The target is Huntingtin-like, from Salmoninae.

Target sequence: MATMDKLMKAFESLKSFQQQQGPPTAEEMAQKQKKELATTKKDRVAHCLTICENIVAQSLSCGIRTSPEFQKLLGIAMEMFLLCSDDRESDVRMVADECLNKIIKALIDSNLPRLQLELYKEIKKNGASRSLRAALWRFAELAHLIRPQKCRPYLVNLP

Starting design, a 63-residue minibinder: SKAAIKASFFRLMFILAKLMKKLSKRAKKGKGGDAEEIEEELDAEALKFISENEDIFDEYFSQ

Backbone model:
């Protein structure tokens, strides 16, 4: 299990890179990006995996996964993976999608409202198209993944 | 009421799931050179459903 310090460093590294993807000139982008992509793509993939593995590991403990601290951490991780699902590098997008699938699968039974909230927040942003698509289809799929017995108390007067 | 909002939210989620299943079938029929355009149309239909019911979704998540 990764330490909290290692986890926070992974979040900060991904956040910093995604913020740097603002609108530079095409020439500046190409020149700088070729050098950094050779060294930073591997790091971005590794950071996604580190965050995902930590979330899944923490989810194994009922006391931890129900804590407010974990709920906040889960929200930050979801937001980051949705952001990375629009990364310029396909390897990073693929890993982000895998991480989203893994943490949803691990937490759908215990943390469904927070998963739904984070996907809904991304939908409301209506921002980058790949991030929107990633959130939209998963938001809709959650109804298929919810066992009918868990929904029964809330299903009144179906149309 | 909190219970009524939850019931409405779950009803909307099941309707959305049926919509997405129907849209997925339409995408498979339209596969070929226009798959990307069809996916964008499907996203737009799903977004329209969500925005038309935004008041229920917003209320549910504000709890």
């Amino acid at each position: 299990m990764a330490t909290m310090d290692k986890l926070m460093k992974a979040f900060e590294s991904l956040k910093s890179f995604q913020q740097q993807q603002g609108p530079p000139t095409a020439e500046e982008m190409a020149q700088k990006q070729k050098k950094e992509l050779a060294t930073t793509k591997k790091d971005r993939v590794a950071h996604c995996l580190t965050i995902c593995e930590n979330i899944v590991a923490q989810s194994l403990s009922c006391g931890i996964r129900t804590s407010p601290e974990f709920q906040k951490l889960l929200g930050i991780a979801m937001e980051m993976f949705l952001l990375c699902s629009d990364d310029r590098e396909s390897d990073v997008r693929m890993v982000a999608d895998e991480c989203l699938n893994k943490i949803i699968k691990a937490l759908i039974d215990s943390n469904l409202p927070r998963l739904q909230l984070e996907l809904y927040k991304e939908i409301k942003k209506n921002g980058a198209s790949r991030s929107l698509r990633a959130a939209l289809w998963r938001f809709a799929e959650l109804a298929h993944l919810i066992r009918p017995q868990k929904c029964r108390p809330y299903l009144v007067n179906l149309p | 009421s909190k219970a009524a909002i939850k019931a409405s939210f779950f009803r909307l989620m099941f309707i959305l799931a049926k919509l997405m299943k129907k849209l997925s079938k339409r995408a498979k029929k339209g596969k070929g050179g226009d798959a990307e355009e069809i996916e964008e149309e499907l996203d737009a239909e799903a977004l329209k459903f969500i925005s038309e019911n935004e008041d229920i979704f917003d209320e549910y998540f504000s709890q």

Every structure here is modeled, and every statement about binding is a prediction drawn from the modeled interface, not a measurement.

## Step 1: positions 7, 13 and 20

What happens when three residues of the binder's first helix change together: alanine 7 to isoleucine, methionine 13 to asparagine and methionine 20 to glutamine?

The triple substitution is predicted to bind far more weakly, so the starting design remains the current lead. Before the change, Ala7 rests on the target's Tyr154, Met13 on Phe139 and Ala143, and Met20 on Trp137 and Ala140. Afterward the model settles on no reliable placement for any of the three. A likely reason is that two polar side chains replace nonpolar ones on a largely nonpolar surface, though the isoleucine may share the blame.

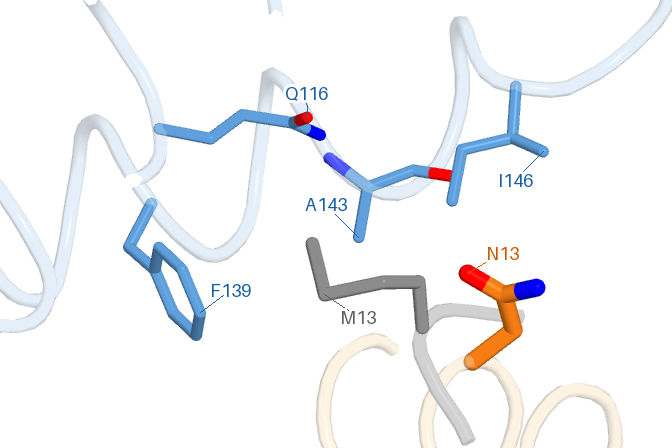
In this close-up of methionine 13 to asparagine, the old side chain is gray, the new one orange, and the target's Gln116, Phe139, Ala143 and Ile146 are blue. Here and below, any dashes link polar atoms that lie close in one sampled model; the text counts only contacts that most of the models share.

## Step 2: positions 11, 18 and 43

Can charged residues be exchanged for others of like charge? Arginine 11 becomes lysine and lysine 18 becomes arginine in helix 1, while aspartate 43 becomes glutamate in helix 2.

Predicted affinity stays level, and none of the three is carried forward. Lys11 moves from the target's Leu158 to its neighbor Leu155, and position 18 has no lasting contact either way. Glu43 keeps the salt bridge to the target's Arg133 and the hydrogen bond to Trp137. The unchanged charges probably explain the even result.

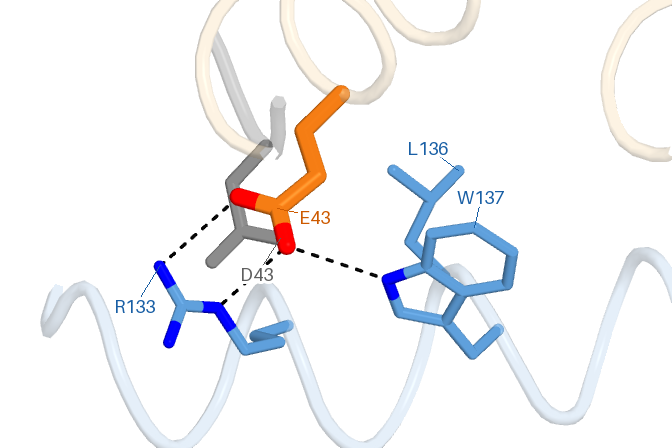
Aspartate 43 to glutamate is shown close up with the target's Arg133, Leu136 and Trp137.

## Step 3: positions 42, 57 and 61

Helix 2 now takes three substitutions: leucine 42 to glutamate, phenylalanine 57 to leucine and phenylalanine 61 to tryptophan. Does the interface absorb them?

It does not: the variant is expected to be a much weaker binder, and the current lead stands. Glu42 gains a contact with the target's Trp137, and Trp61 keeps all of Phe61's partners: Gln116, Leu117, Tyr120 and Phe139. Leu57, however, holds only Tyr120, where Phe57 also met Phe139. Losing an aromatic ring there may hurt, but the step can't separate the three changes. Contacts made by the binder's Phe9 and Phe14 disappear as well.

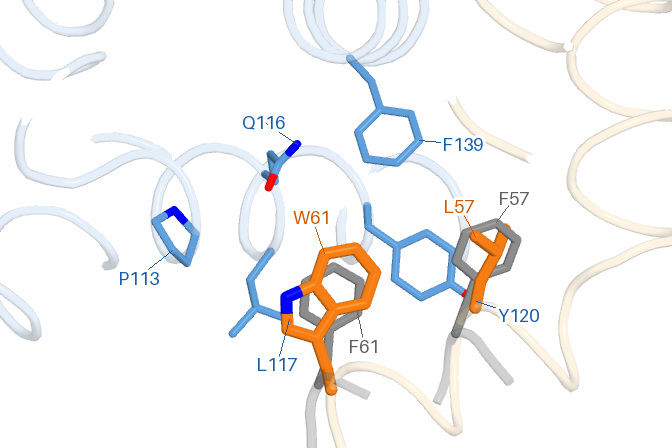
This close-up shows phenylalanine 61 to tryptophan and phenylalanine 57 to leucine beside the target's Pro113, Gln116, Leu117, Tyr120 and Phe139.

## Step 4: positions 42 and 46

Suppose two nonpolar residues of helix 2 shrink, leucine 42 to threonine and alanine 46 to glycine. Is anything gained?

This pair is predicted to improve binding, and both substitutions enter the current lead. Thr42 settles against the target's Trp137, which Leu42 did not steadily touch. Gly46 has only a faint contact with Leu136, where Ala46 packed properly, and the binder's Met13 loses Ala143. With one contact gained and others weakened, the contacts don't fully explain the gain.

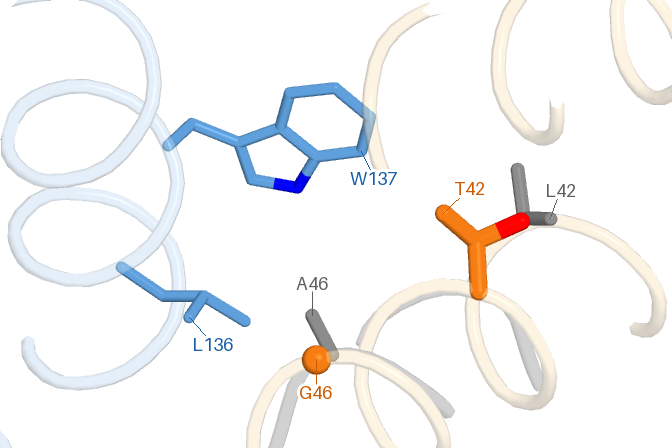
Alanine 46 to glycine and leucine 42 to threonine appear with the target's Leu136 and Trp137.

## Step 5: positions 11, 39 and 43

How much does the design depend on its charges? Arginine 11 turns to methionine, glutamate 39 to asparagine and aspartate 43 to glutamine.

Predicted affinity barely moves, and the current lead is kept. Glu39 and Asp43 had each formed a salt bridge with the target's Arg133, and both are gone. Gln43 still packs on Arg133 and adds Leu136, while Met11 reaches Leu158. The new packing perhaps offsets the lost charge pairs.

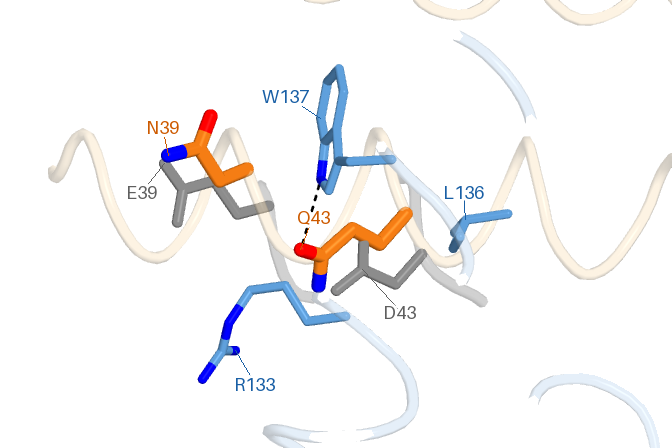
Here aspartate 43 to glutamine and glutamate 39 to asparagine are seen with the target's Arg133, Leu136 and Trp137.

## Step 6: positions 7, 14 and 61

Two substitutions fall in helix 1, alanine 7 to methionine and phenylalanine 14 to glutamine, and one near the end of helix 2, phenylalanine 61 to leucine. Where does that leave the binder?

The new version is predicted to bind more weakly, and is set aside. Met7 loses Ala7's hold on the target's Tyr154, and Gln14 loses Phe14's contact with Leu155. Leu61 keeps Tyr120 and Phe139 but gives up Gln116 and Leu117, plausibly because it is smaller than phenylalanine. Which loss matters most is left open.

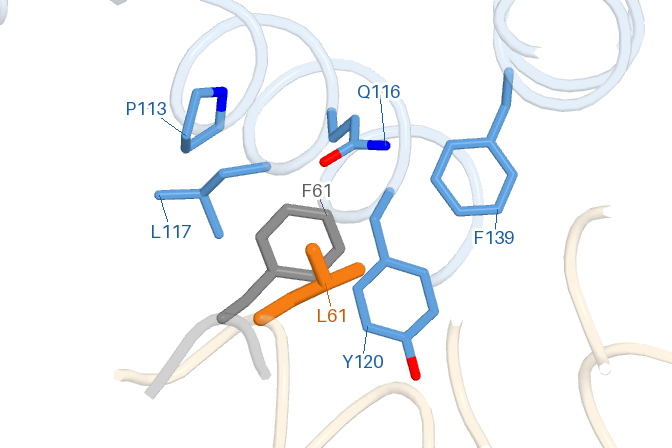
The close-up presents phenylalanine 61 to leucine among the target's Pro113, Gln116, Leu117, Tyr120 and Phe139.

## Step 7: positions 21 and 40

Would small changes near the edge of the contacts matter, with lysine 21 going to glutamine and glutamate 40 to aspartate?

There is next to no change in predicted affinity, and the current lead stays as it was. Position 21 only grazes the target's His144 before and after. Asp40 forms a salt bridge with Arg133, which Glu40 had touched only lightly, while the binder's Phe14 lets go of Leu155. One gain and one loss may simply cancel.

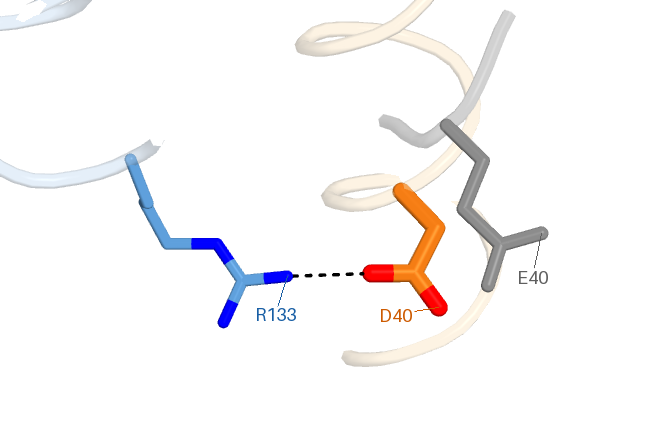
Glutamate 40 to aspartate is drawn with the target's Arg133.

## Step 8: positions 17, 18 and 24

What if helix 1 receives alanine 17 to glycine, lysine 18 to arginine and serine 24 to lysine in one step?

Predicted affinity rises, and all three substitutions join the current lead. Ala17 had packed on the target's His144; Gly17 meets the same residue through a hydrogen bond from its own backbone. Arg18 brushes His144. Lys24 keeps Ser24's packing on Trp137 and adds a salt bridge with Glu141, an attraction of opposite charges that may contribute to the gain, though no single change can be credited.

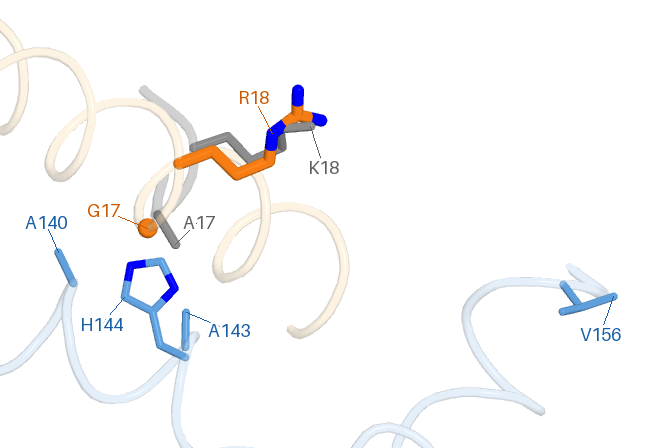
Alanine 17 to glycine and lysine 18 to arginine are pictured near the target's Ala140, Ala143, His144 and Val156.

## Step 9: positions 54 and 57

Does helix 2 tolerate glutamate 54 to glutamine alongside phenylalanine 57 to leucine?

Together they are predicted to impair binding, so neither is kept. Glu54 had packed on the target's Lys124 and paired with its charge; uncharged Gln54 merely skims Lys124 and Tyr120. Leu57 again keeps Tyr120 and loses Phe139. The missing charge pair may account for part of the drop, with the smaller side chain at 57 an equally open suspect.

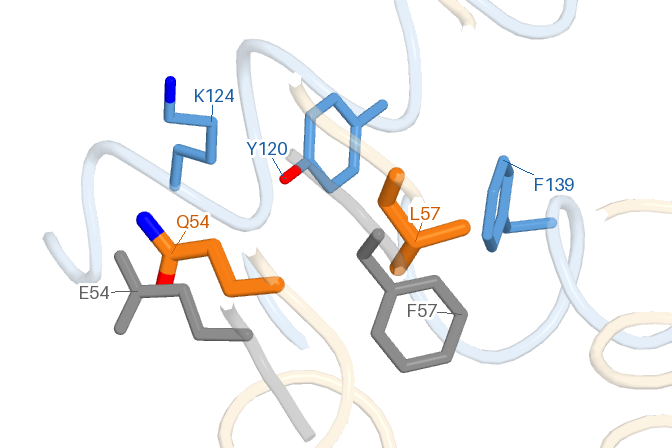
This view shows glutamate 54 to glutamine and phenylalanine 57 to leucine by the target's Tyr120, Lys124 and Phe139.

## Step 10: positions 11, 17 and 50

Three nonpolar side chains come in: arginine 11 to valine, glycine 17 to isoleucine and, in helix 2, isoleucine 50 to leucine. Does more greasy surface help?

On the contrary, the result is expected to be a far weaker binder, and the current lead is unchanged. Val11 gains the target's Leu155 and Leu158, and Leu50 retains Ile123 and Phe139. Ile17, though, trades the backbone hydrogen bond to His144 for light touches on Ala140, Ala143 and His144. Its bulk may be the problem, but the trio was tested only as a set.

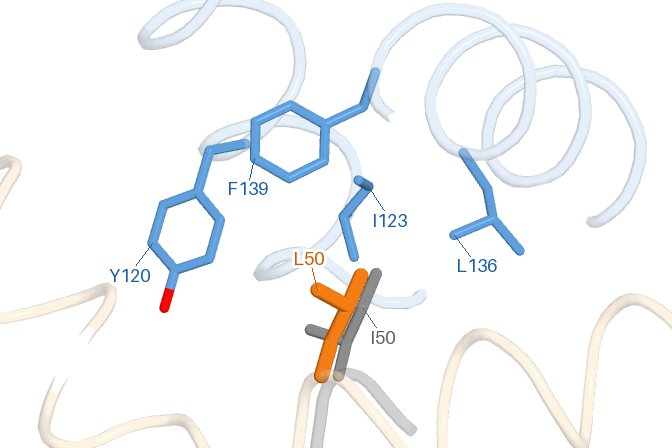
Isoleucine 50 to leucine is shown close up with the target's Tyr120, Ile123, Leu136 and Phe139.

## Step 11: positions 14, 43 and 55

Now phenylalanine 14 becomes arginine, aspartate 43 becomes glutamate and aspartate 55 becomes asparagine. How much does the prediction shift?

Hardly at all, and the current lead carries on without them. Residue 14 lies only lightly against the target's Ala143 either way, and residue 55 has no steady partner. Glu43 keeps the charge pair with Arg133 and the hydrogen bond to Trp137, as expected from its matching charge. Elsewhere the binder's Lys24 and Glu39 lose their salt bridges, at no visible cost.

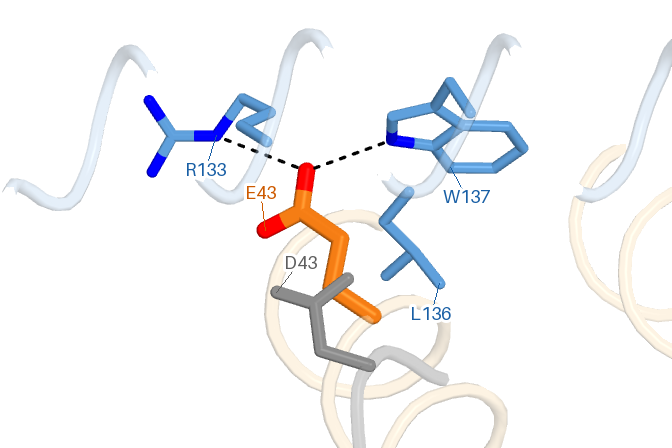
Aspartate 43 to glutamate appears again, with the target's Arg133, Leu136 and Trp137.

## Step 12: positions 6 and 57

Could the binder accept lysine 6 to proline in helix 1 and phenylalanine 57 to valine in helix 2?

Predicted affinity falls sharply, and both are dropped. Position 6 touches nothing steadily before or after. Val57 keeps the target's Tyr120 but not Phe139, and the binder's Leu47 loses Leu136. Valine's smaller, nonaromatic side chain may be too little here, yet proline, which often disturbs helices, can't be ruled out.

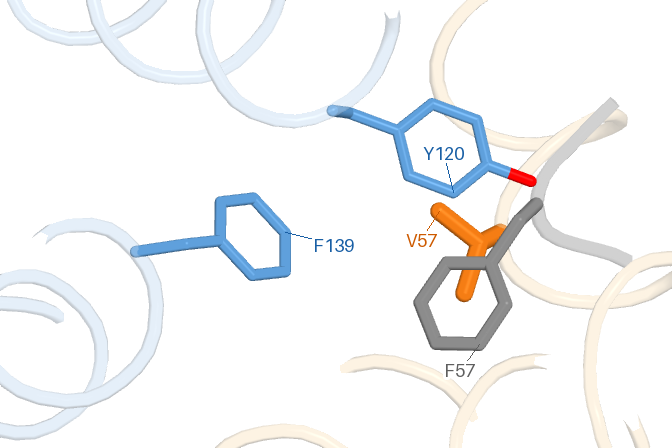
The close-up features phenylalanine 57 to valine and the target's Tyr120 and Phe139.

## Step 13: positions 7 and 14

With alanine 7 to threonine and phenylalanine 14 to tryptophan, does the first helix grip better?

The prediction is a draw, so the current lead remains. Both residues gain contacts: Thr7 packs on the target's Tyr154, and Trp14 on Leu155 and Leu158, where Phe14 had only grazed Ala143. The contacts don't explain why these additions bring no benefit.

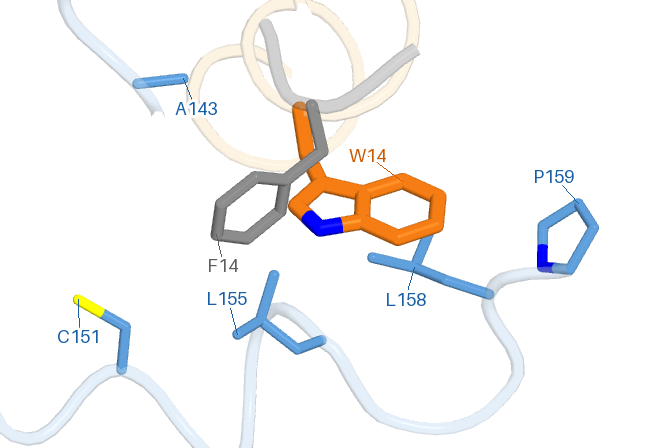
Phenylalanine 14 to tryptophan is displayed with the target's Ala143, Cys151, Leu155, Leu158 and Pro159.

## Step 14: positions 17, 20 and 57

What follows from glycine 17 to isoleucine, methionine 20 to arginine and phenylalanine 57 to leucine?

A much weaker binder is predicted, and nothing is carried forward. Arg20 gains a salt bridge with the target's Glu141 but gives up Met20's packing on Leu136. Ile17 loses the backbone hydrogen bond to His144. Leu57 this time keeps both Tyr120 and Phe139. The whole binder shifts in the model, so the drop can't be pinned on one residue; a charged side chain replacing a nonpolar one at 20 is one plausible cause.

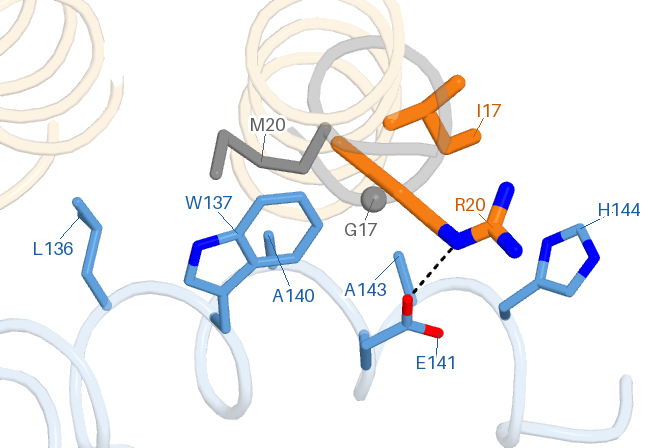
Methionine 20 to arginine and glycine 17 to isoleucine are shown with the target's Leu136, Trp137, Ala140, Glu141, Ala143 and His144.

## Step 15: positions 10, 33 and 39

Consider phenylalanine 10 to isoleucine in helix 1, glycine 33 to serine in the loop, and glutamate 39 to leucine in helix 2. Is a charge worth giving up?

The trio is expected to be a stronger binder, and all three become part of the current lead. Ile10 packs on the target's Tyr154 instead of Ile146, and Ser33 touches nothing steadily. Leu39 loses the salt bridge with Arg133 but stays on Trp137, a nonpolar side chain against an aromatic one. The binder's Glu36 now pairs with Arg133, which may make up for the lost charge.

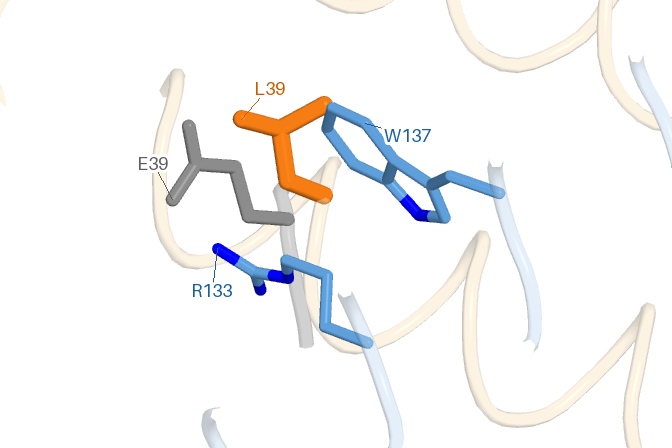
Glutamate 39 to leucine is seen beside the target's Arg133 and Trp137.

## Step 16: positions 43 and 61

Does the same exchange of charge for grease work at aspartate 43 to isoleucine, paired with phenylalanine 61 to leucine?

No, the pair is predicted to bind more weakly, and the current lead holds. Ile43 still packs on the target's Arg133 and Leu136 and adds Trp137, but loses the salt bridge and hydrogen bond. Leu61 drops Leu117, while keeping Gln116, Tyr120 and Phe139. Leucine's smaller size at 61 may matter, but the two changes aren't separated.

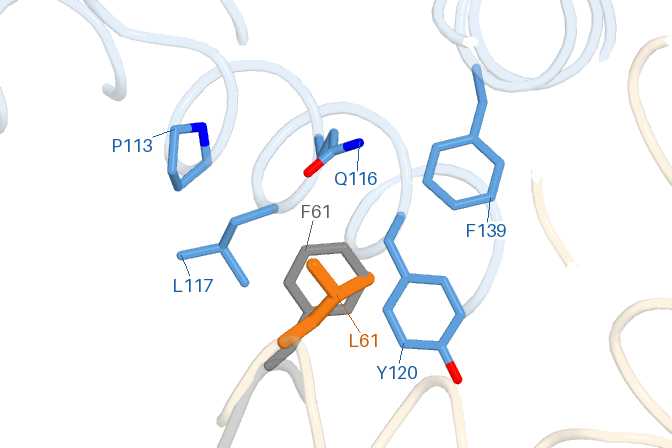
Phenylalanine 61 to leucine is shown near the target's Pro113, Gln116, Leu117, Tyr120 and Phe139.

The best design overall is the one reached at step 15, and it is predicted to bind far more tightly than the starting design.

Final design: SKAAIKASFIRLMFILGRLMKKLKKRAKKGKGSDAEEILEETDAEGLKFISENEDIFDEYFSQ

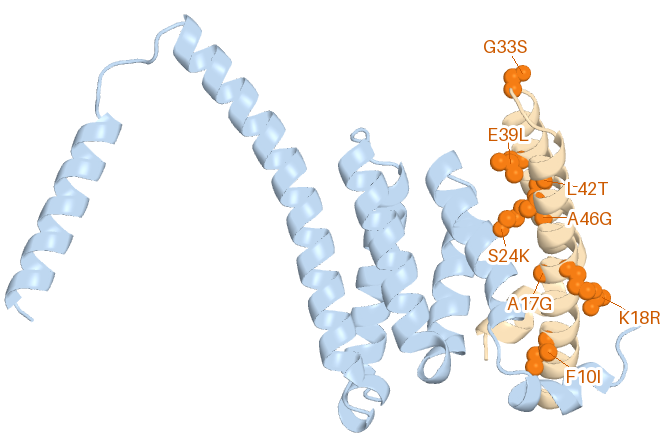
The whole final complex is shown with the target pale blue, the binder pale orange, and the side chains that differ from the start as orange spheres.

## What this target wants from a binder

The predictions favor a nonpolar core. Phe57 and Phe61 sit around the target's Tyr120 and Phe139, and every replacement tried at either belongs to a weaker set, so keeping both aromatic is the safer choice. Met13 and Met20 face Phe139, Leu136 and Ala140; polar or charged substitutes there appear only in sets that fall far behind.

Position 17 seems to want a small residue: glycine arrives with a gain, isoleucine twice with a large loss. Around the target's Trp137, threonine 42, lysine 24 and leucine 39 all come in with improvements, and Lys24 can also pair with Glu141.

Charge is best matched where it counts. Glu54 facing Lys124 looks worth keeping, while position 43 accepts aspartate, glutamate or glutamine, with isoleucine doubtful. Positions 11, 14 and 7 tolerate some exchanges, so new contacts there promise little by themselves.

Nearly all these lessons come from substitutions made together, so each is a lead to test singly, not a settled rule.